A phenylalanine in a loop of the target, flanked by glycine and proline, offers its ring to a nanobody (VHH). The target is a DUF2513 domain-containing protein from Pseudomonadaceae. All structures and binding outcomes here come from computation, not experiment.

Target sequence: MRRDMELIRVIMLKLEDWDKSPSSIISSPDIGEDFPIEGFTPEQVEYHYKLIVDKGWIDTGGFPVRFGYFYFRALTDEGHDFVDSVRDEEVWAMTRDGAKKAGTFTLDLLGQLAKGFAKKQIEKHTGIEL

Starting nanobody: QVQLQESGGGLVQAGGSLRLSCTTSGLTSRIAVVSWFRQAPGEEREFVGAIFWKDGITDYADSVKGRFTISRDNAKNTFYLQMNSLKTEDTAVYYCAALVRSADNRFEVDEYWGQGTQVTVSS

Predicted starting complex, target first:
Amino acid sequence: MRRDMELIRVIMLKLEDWDKSPSSIISSPDIGEDFPIEGFTPEQVEYHYKLIVDKGWIDTGGFPVRFGYFYFRALTDEGHDFVDSVRDEEVWAMTRDGAKKAGTFTLDLLGQLAKGFAKKQIEKHTGIEL
Amino acid sequence: QVQLQESGGGLVQAGGSLRLSCTTSGLTSRIAVVSWFRQAPGEEREFVGAIFWKDGITDYADSVKGRFTISRDNAKNTFYLQMNSLKTEDTAVYYCAALVRSADNRFEVDEYWGQGTQVTVSS
Repeated sequence: MRRDMELIRVIMLKLEDWDKSPSSIISSPDIGEDFPIEGFTPEQVEYHYKLIVDKGWIDTGGFPVRFGYFYFRALTDEGHDFVDSVRDEEVWAMTRDGAKKAGTFTLDLLGQLAKGFAKKQIEKHTGIEL
Repeated sequence: QVQLQESGGGLVQAGGSLRLSCTTSGLTSRIAVVSWFRQAPGEEREFVGAIFWKDGITDYADSVKGRFTISRDNAKNTFYLQMNSLKTEDTAVYYCAALVRSADNRFEVDEYWGQGTQVTVSS
């Protein structure tokens, strides 16, 4: 199954916006069916959730992911860094375009690009060199 | 509210076997998964294995796979960790934990932990 960078961003934004206590855990036996995302199949959602877990962008409470079972307690610091960067549409556009120009896409590359472009946006708007 | 109580820990020689029990009480009809974790001194708590309530499927950490088996006895509200072919590196405090669904939101769970039971494997 091909990675989709728009789906990664949409999942991460939705996880940040989840109205829950930070200490509680969301659990579903079938994330793709229980939390559908328009324009994507349940299987695509499940696969991209697994990529996000494996990258370490979400805290599952230590419970393993298994056959569409997911657990979500909170974003990790690294997961927050990604979301904070790509919430801005200009940063996201630059990040997406950078990944396209590189001709490849991994979550590691996407995260590095998002961080770099977010830094450049701050420097542009503030005049402060980071 | 769910309460968990581990028992069956103790001293055992390497190559031996031990069975831990986790007795549950309270709102047990909402349990989604029961898991075993362990923690050796100076180490982080690590996942050992789990049993999923709905389908009874089990999963294990690679370090214990083939040696440990999780089972349940619904009549006694008890979960077991059967530990075979024990090694000295299995020495730890063993915890059982449950994820319990909220009454108000079927996707939200709360975690409950037992107090732990010591397992010591001597050479």

Numbering is sequential along each chain, not by an antibody scheme. That phenylalanine is target F63, and binder S35, F37 and L99 surround it at the start. The binder's CDR3 runs along the target strand from S24 to S28, while CDR2 faces target R66, Y69 and Y71. Each mutant carries one swap in the binder and is compared with the reference, the best design so far.

## Position 58

What does T58W do in CDR2?

Result: Predicted binding is about the same, and the swap is dropped. Threonine has no stable target contact, and tryptophan only grazes target F67. Elsewhere, binder D55 gains a hydrogen bond to target Y69, without evident benefit.

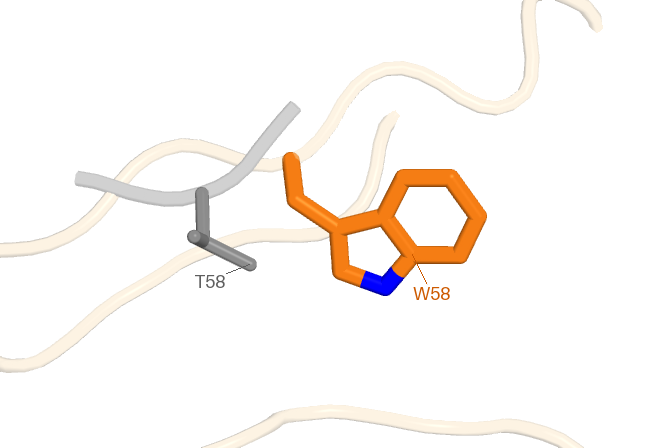
T58W, with the old side chain gray and the new one orange; target residues, blue in the close-ups, are too distant to be drawn here. Dashes in these pictures mark polar contacts in a single prediction; the discussion ignores those that don't recur across predictions.

## Position 111

How does E111Q, which removes a CDR3 charge, fare?

Result: It is favored by the calculation and becomes the reference. Glutamate forms a salt bridge with target R73. Glutamine hydrogen-bonds to R73 and to the target's G61 backbone, and rests against I25, while binder F47 gains contact with target F63. An amide can donate as well as accept hydrogen bonds, which probably suits this spot.

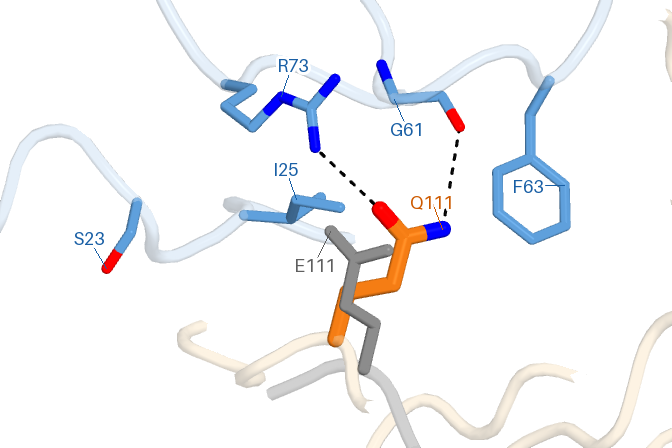
E111Q with target I25, G61, F63 and R73.

## Position 59

What comes of lengthening a CDR2 acid with D59E?

Result: The calculation sees little difference, so aspartate stays. The side chain trades contact with target F67 for a salt bridge to R66. Binder V33 loses target F63 and binder F52 loses target F67, which may offset the new charge pair.

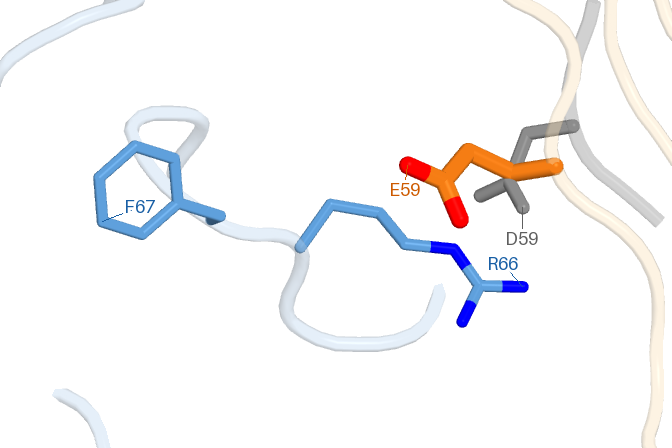
D59E with target R66 and F67.

## Position 110

Does the charge reversal D110K matter in CDR3?

Result: It performs about equally in silico and is not kept. Aspartate brushes target S24, and lysine brushes S23. Such marginal contact suggests that the charge here matters little.

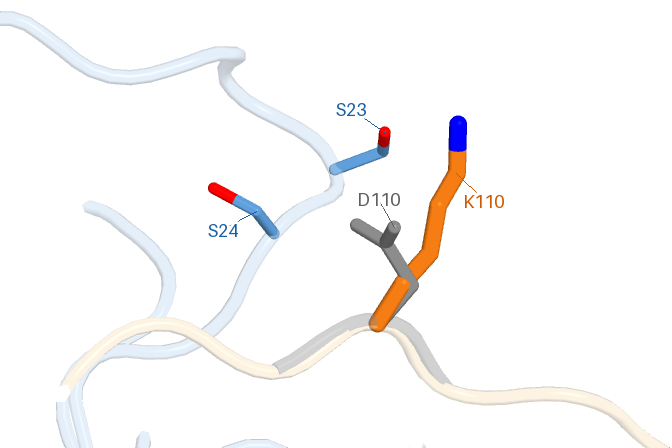
D110K with target S23 and S24.

## Position 99

What happens with L99T in CDR3?

Result: Predicted binding is far weaker, and leucine stays. Leucine lies against target F63 and Y71, and the smaller, polar threonine may fit poorly beside those rings. The mutant cannot be placed reliably on the target, so its contacts are unknown.

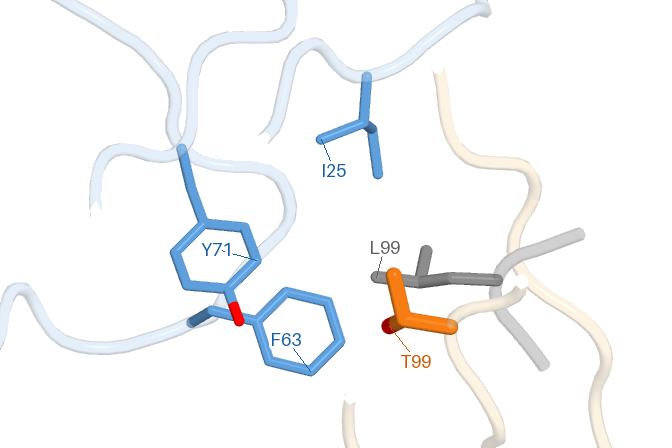
L99T with target I25, F63 and Y71.

## A ring at 99

How does L99Y compare?

Result: It underperforms in silico and is set aside. Tyrosine keeps target F63, adds I25 and hydrogen-bonds to the G61 backbone, but gives up Y71. Binder D59 gains target R66, while binder F52 and E108 lose their packing with target F67 and S24, respectively. The larger side chain may disturb the surrounding fit.

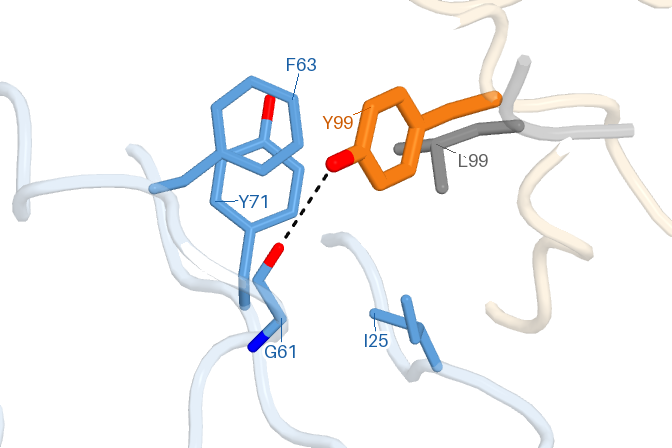
L99Y with target I25, G61, F63 and Y71.

## A ring at 59

What does D59W do in CDR2?

Result: The swap is expected to enhance affinity and joins E111Q in the reference. Aspartate contacts target F67, whereas tryptophan only skims R66. A broad ring could suit this partly aromatic surface, but the modelled contacts do not explain the gain.

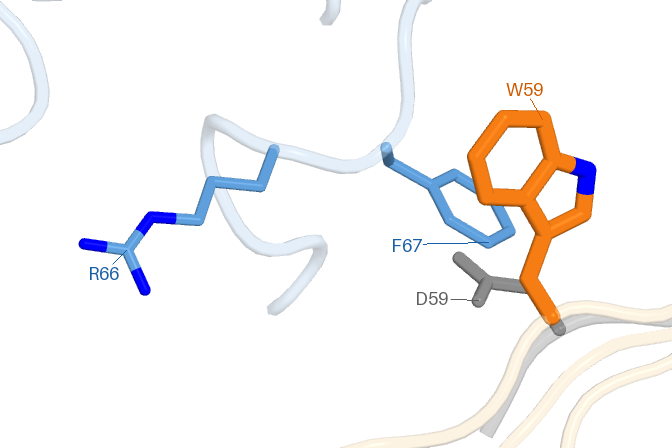
D59W with target R66 and F67.

## An isomer at 99

Can L99I stand in for leucine?

Result: The calculation strongly disfavors it, and leucine remains. No trustworthy complex emerges to replace the one with leucine against target F63 and Y71. Isoleucine is the same size and similarly hydrophobic but branches nearer the backbone, so shape appears to matter.

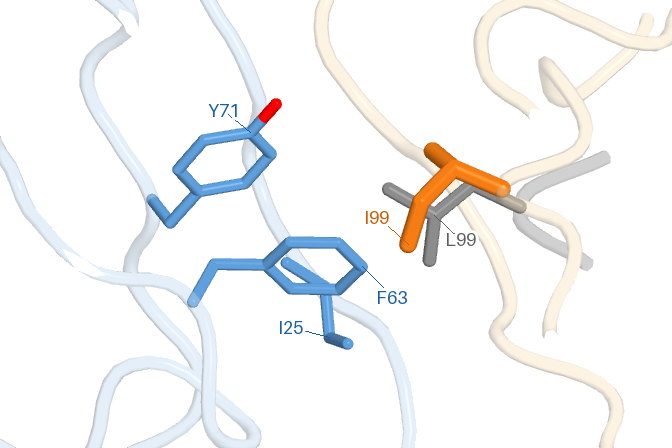
L99I with target I25, F63 and Y71.

## Position 107

What follows when F107A removes a CDR3 ring?

Result: Predicted binding is weaker, so phenylalanine is retained. Alanine preserves the backbone hydrogen bond with target S27 but loses the ring's contacts with S28, D34 and F35. The side chain seems to contribute beyond the backbone pairing.

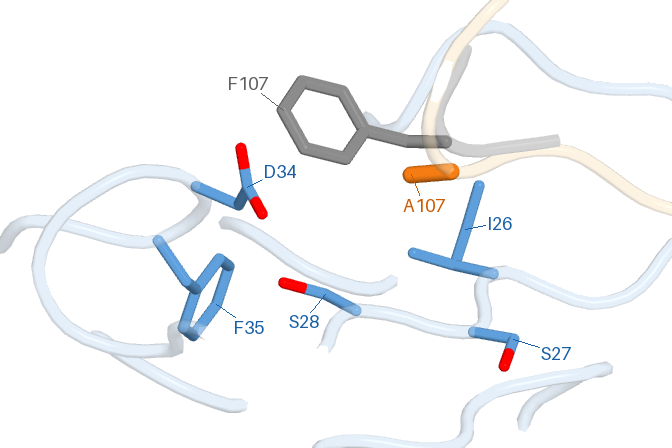
F107A with target S27, S28, D34 and F35.

## Position 106

How does the neighboring R106S fare?

Result: Expected affinity hardly moves, and the reference stands. Arginine only just reaches target D34, and serine makes no lasting contact. Binder E108 picks up target K20 and a hydrogen bond to the S21 backbone, with no net gain.

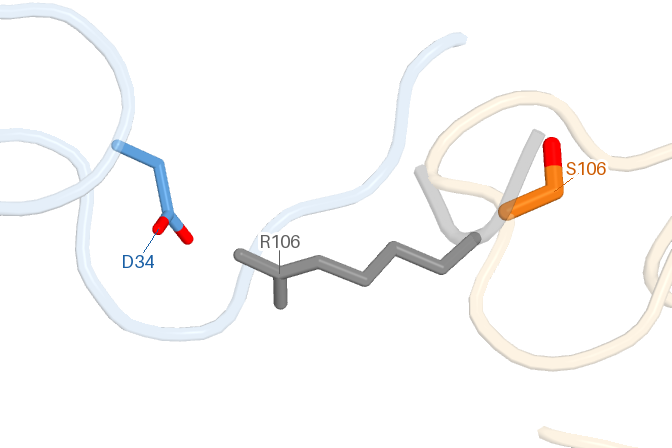
R106S with target D34.

## Phenylalanine at 99

What about L99F, a ring without tyrosine's hydroxyl?

Result: It underperforms badly in silico and is discarded. The binding geometry is too uncertain to read new contacts from. A rigid ring may not fit the space leucine fills beside target F63 and Y71.

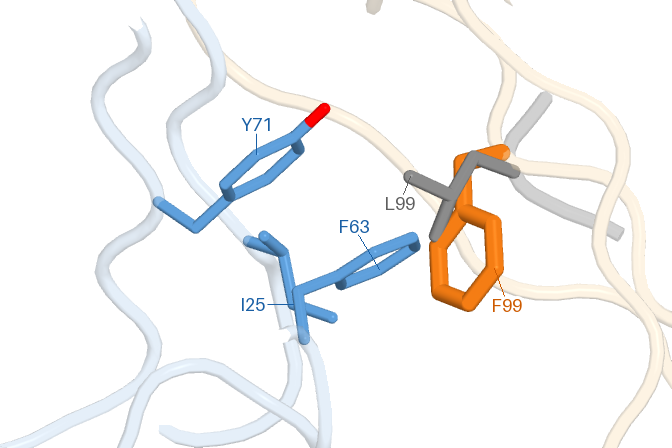
L99F with target I25, F63 and Y71.

## Position 35

What does S35V do in CDR1?

Result: It is expected to reduce affinity sharply, so serine stays. Serine sits against target F63, while the valine mutant yields no dependable model of the complex. Although a hydrophobic group might seem suited to a phenyl ring, valine may be too bulky, or the hydroxyl may be needed.

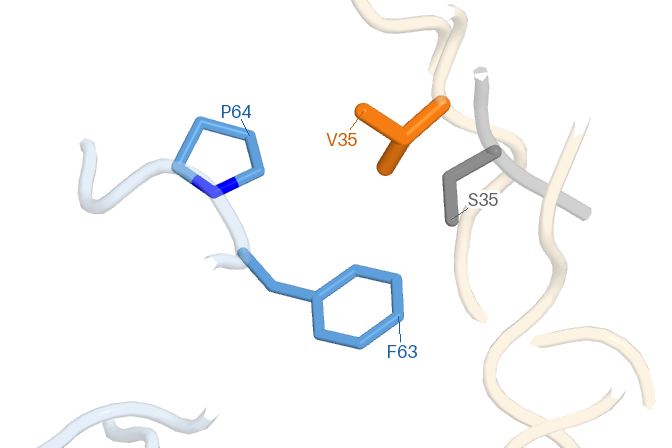
S35V with target F63 and P64.

## Tyrosine at 59

How does W59Y compare in CDR2?

Result: The calculation rates the two about level, and tryptophan is kept. Both lightly touch target R66, and tyrosine also grazes F67. Binder V33 loses target F63 and binder F107 loses target S28, at no clear cost. Either aromatic side chain appears to serve.

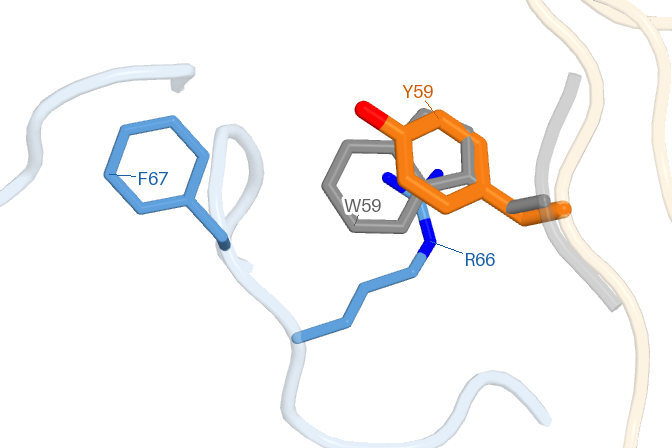
W59Y with target R66 and F67.

## Tyrosine at 99 with W59

What does L99Y do now that the reference carries D59W?

Result: Predicted binding is much weaker, and the swap is rejected. Tyrosine again exchanges target Y71 for I25 and a hydrogen bond to the G61 backbone, keeping F63. Binder F107 also loses target S28. The contacts do not account for the steeper drop this time.

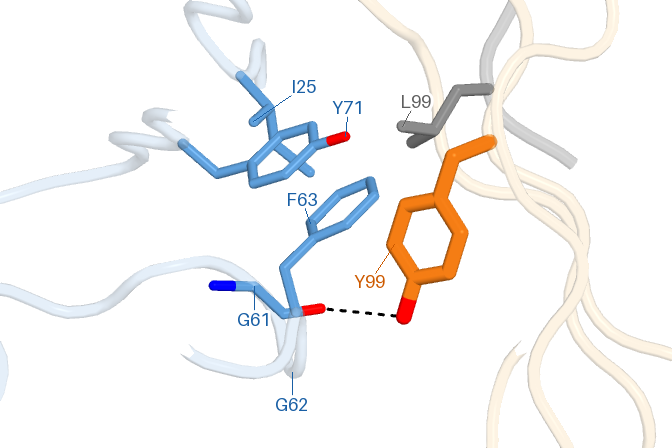
L99Y with target I25, G61, F63 and Y71.

## Position 109

How does V109F fare along the target strand?

Result: It outperforms in silico and is carried forward with E111Q/D59W. Phenylalanine keeps the backbone hydrogen bond with target I25 and the contact with S27, but not valine's packing against I25. Binder V33 and L99 lose target F63 and Y71, respectively. Binder E108 gains target K20 and the S21 backbone, though it also does so in the neutral R106S mutant. The contacts therefore leave the improvement unexplained.

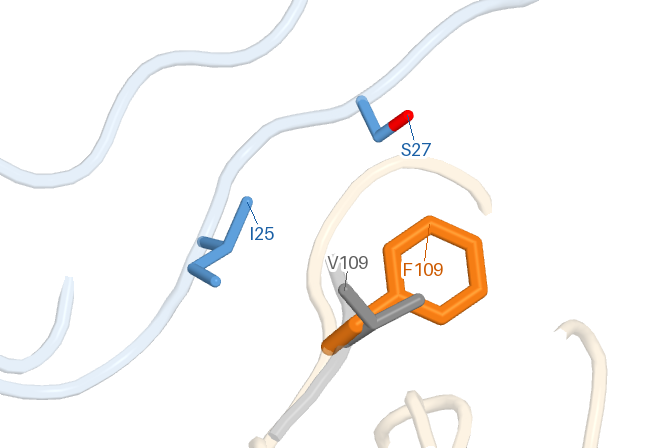
V109F with target I25 and S27.

## Position 57

What comes of I57M in CDR2?

Result: Predicted binding is essentially unchanged, and isoleucine remains. Flexible methionine settles against target R66, which isoleucine only brushes. As with D59E, closer contact with this arginine brings no clear benefit.

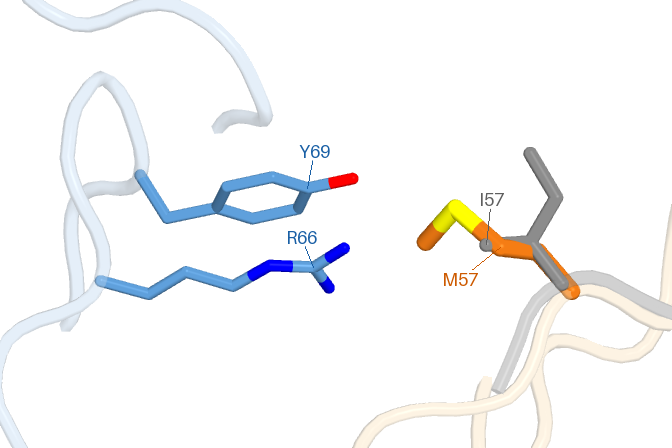
I57M with target R66 and Y69.

## Position 108

What does E108Q, which neutralizes a CDR3 acid, do?

Result: It is disfavored by the calculation, so glutamate stays. Glutamine retains target I26 and the hydrogen bond to S24, but loses K20 and the hydrogen bond to the S21 backbone. A new hydrogen bond from binder D110 to target S24 does not compensate. A negative charge may be preferred near the lysine.

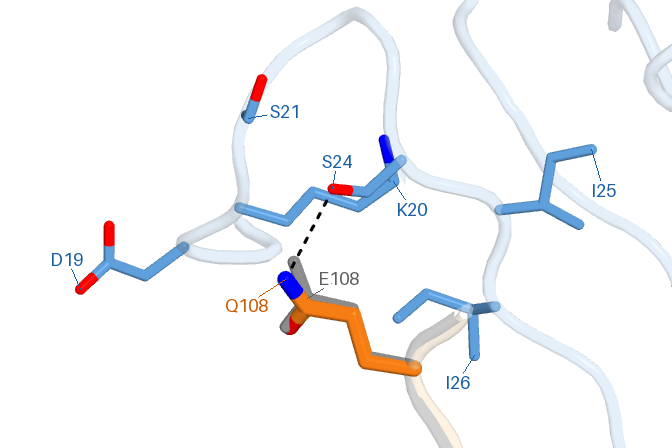
E108Q with target K20, S21, S24 and I26.

## A ring at 111

How does Q111W fare in CDR3?

Result: Expected affinity falls steeply, and the swap is not kept. Tryptophan contacts target I25 and F63 but forfeits the hydrogen bonds to G61 and R73. Binder V33 and D110 gain contacts, while binder F37, W59 and F107 lose target F63, Y71 and S28, respectively. The bulky ring probably crowds a spot that suits a slim, polar side chain.

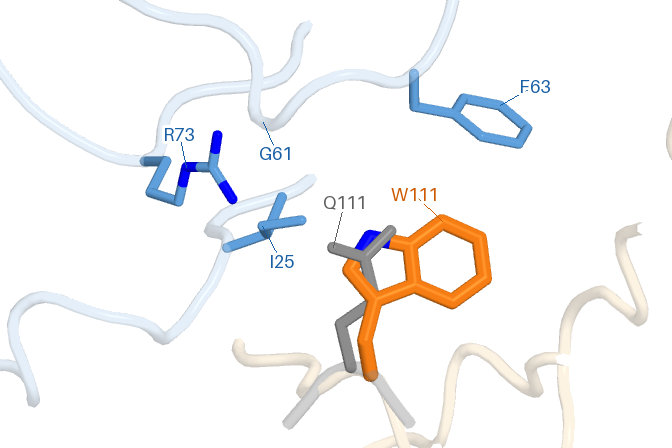
Q111W with target I25, G61, F63 and R73.

## What the target wants

The best design is D59W/V109F/E111Q. Its predicted binding is far stronger than that of the starting nanobody, and its interface is modelled with confidence.

Final nanobody: QVQLQESGGGLVQAGGSLRLSCTTSGLTSRIAVVSWFRQAPGEEREFVGAIFWKDGITWYADSVKGRFTISRDNAKNTFYLQMNSLKTEDTAVYYCAALVRSADNRFEFDQYWGQGTQVTVSS

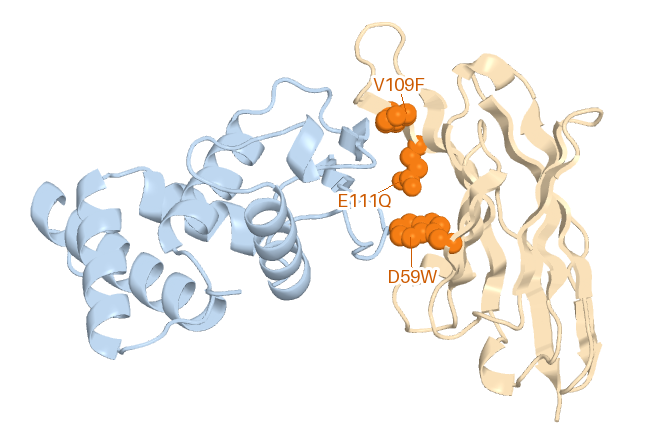
The final complex, with the target pale blue, the binder pale orange and the side chains that differ from the start as orange spheres.

The predictions favor a close fit around target F63, made by binder S35, F37, F47 and L99. Position 35 prefers small serine to valine, and position 99 prefers leucine to every alternative tried. The two framework phenylalanines are untested.

Along the target strand, they favor aromatic rings at binder 107 and 109, whose backbones pair with target S27 and I25. Binder 108 does better as an acid near target K20 and S24, while binder 111 does best as a neutral amide linking target G61 and R73. In CDR2, they favor an aromatic residue at 59, where tryptophan lies against target P64, R66 and Y71 in the final model. The swaps tried at binder 57, 58, 106 and 110 make little difference.

The calculations argue against reshaping the side chains around target F63, removing the ring at binder 107, neutralizing 108 or putting tryptophan at 111. An added salt bridge or hydrogen bond does not by itself mean stronger predicted binding.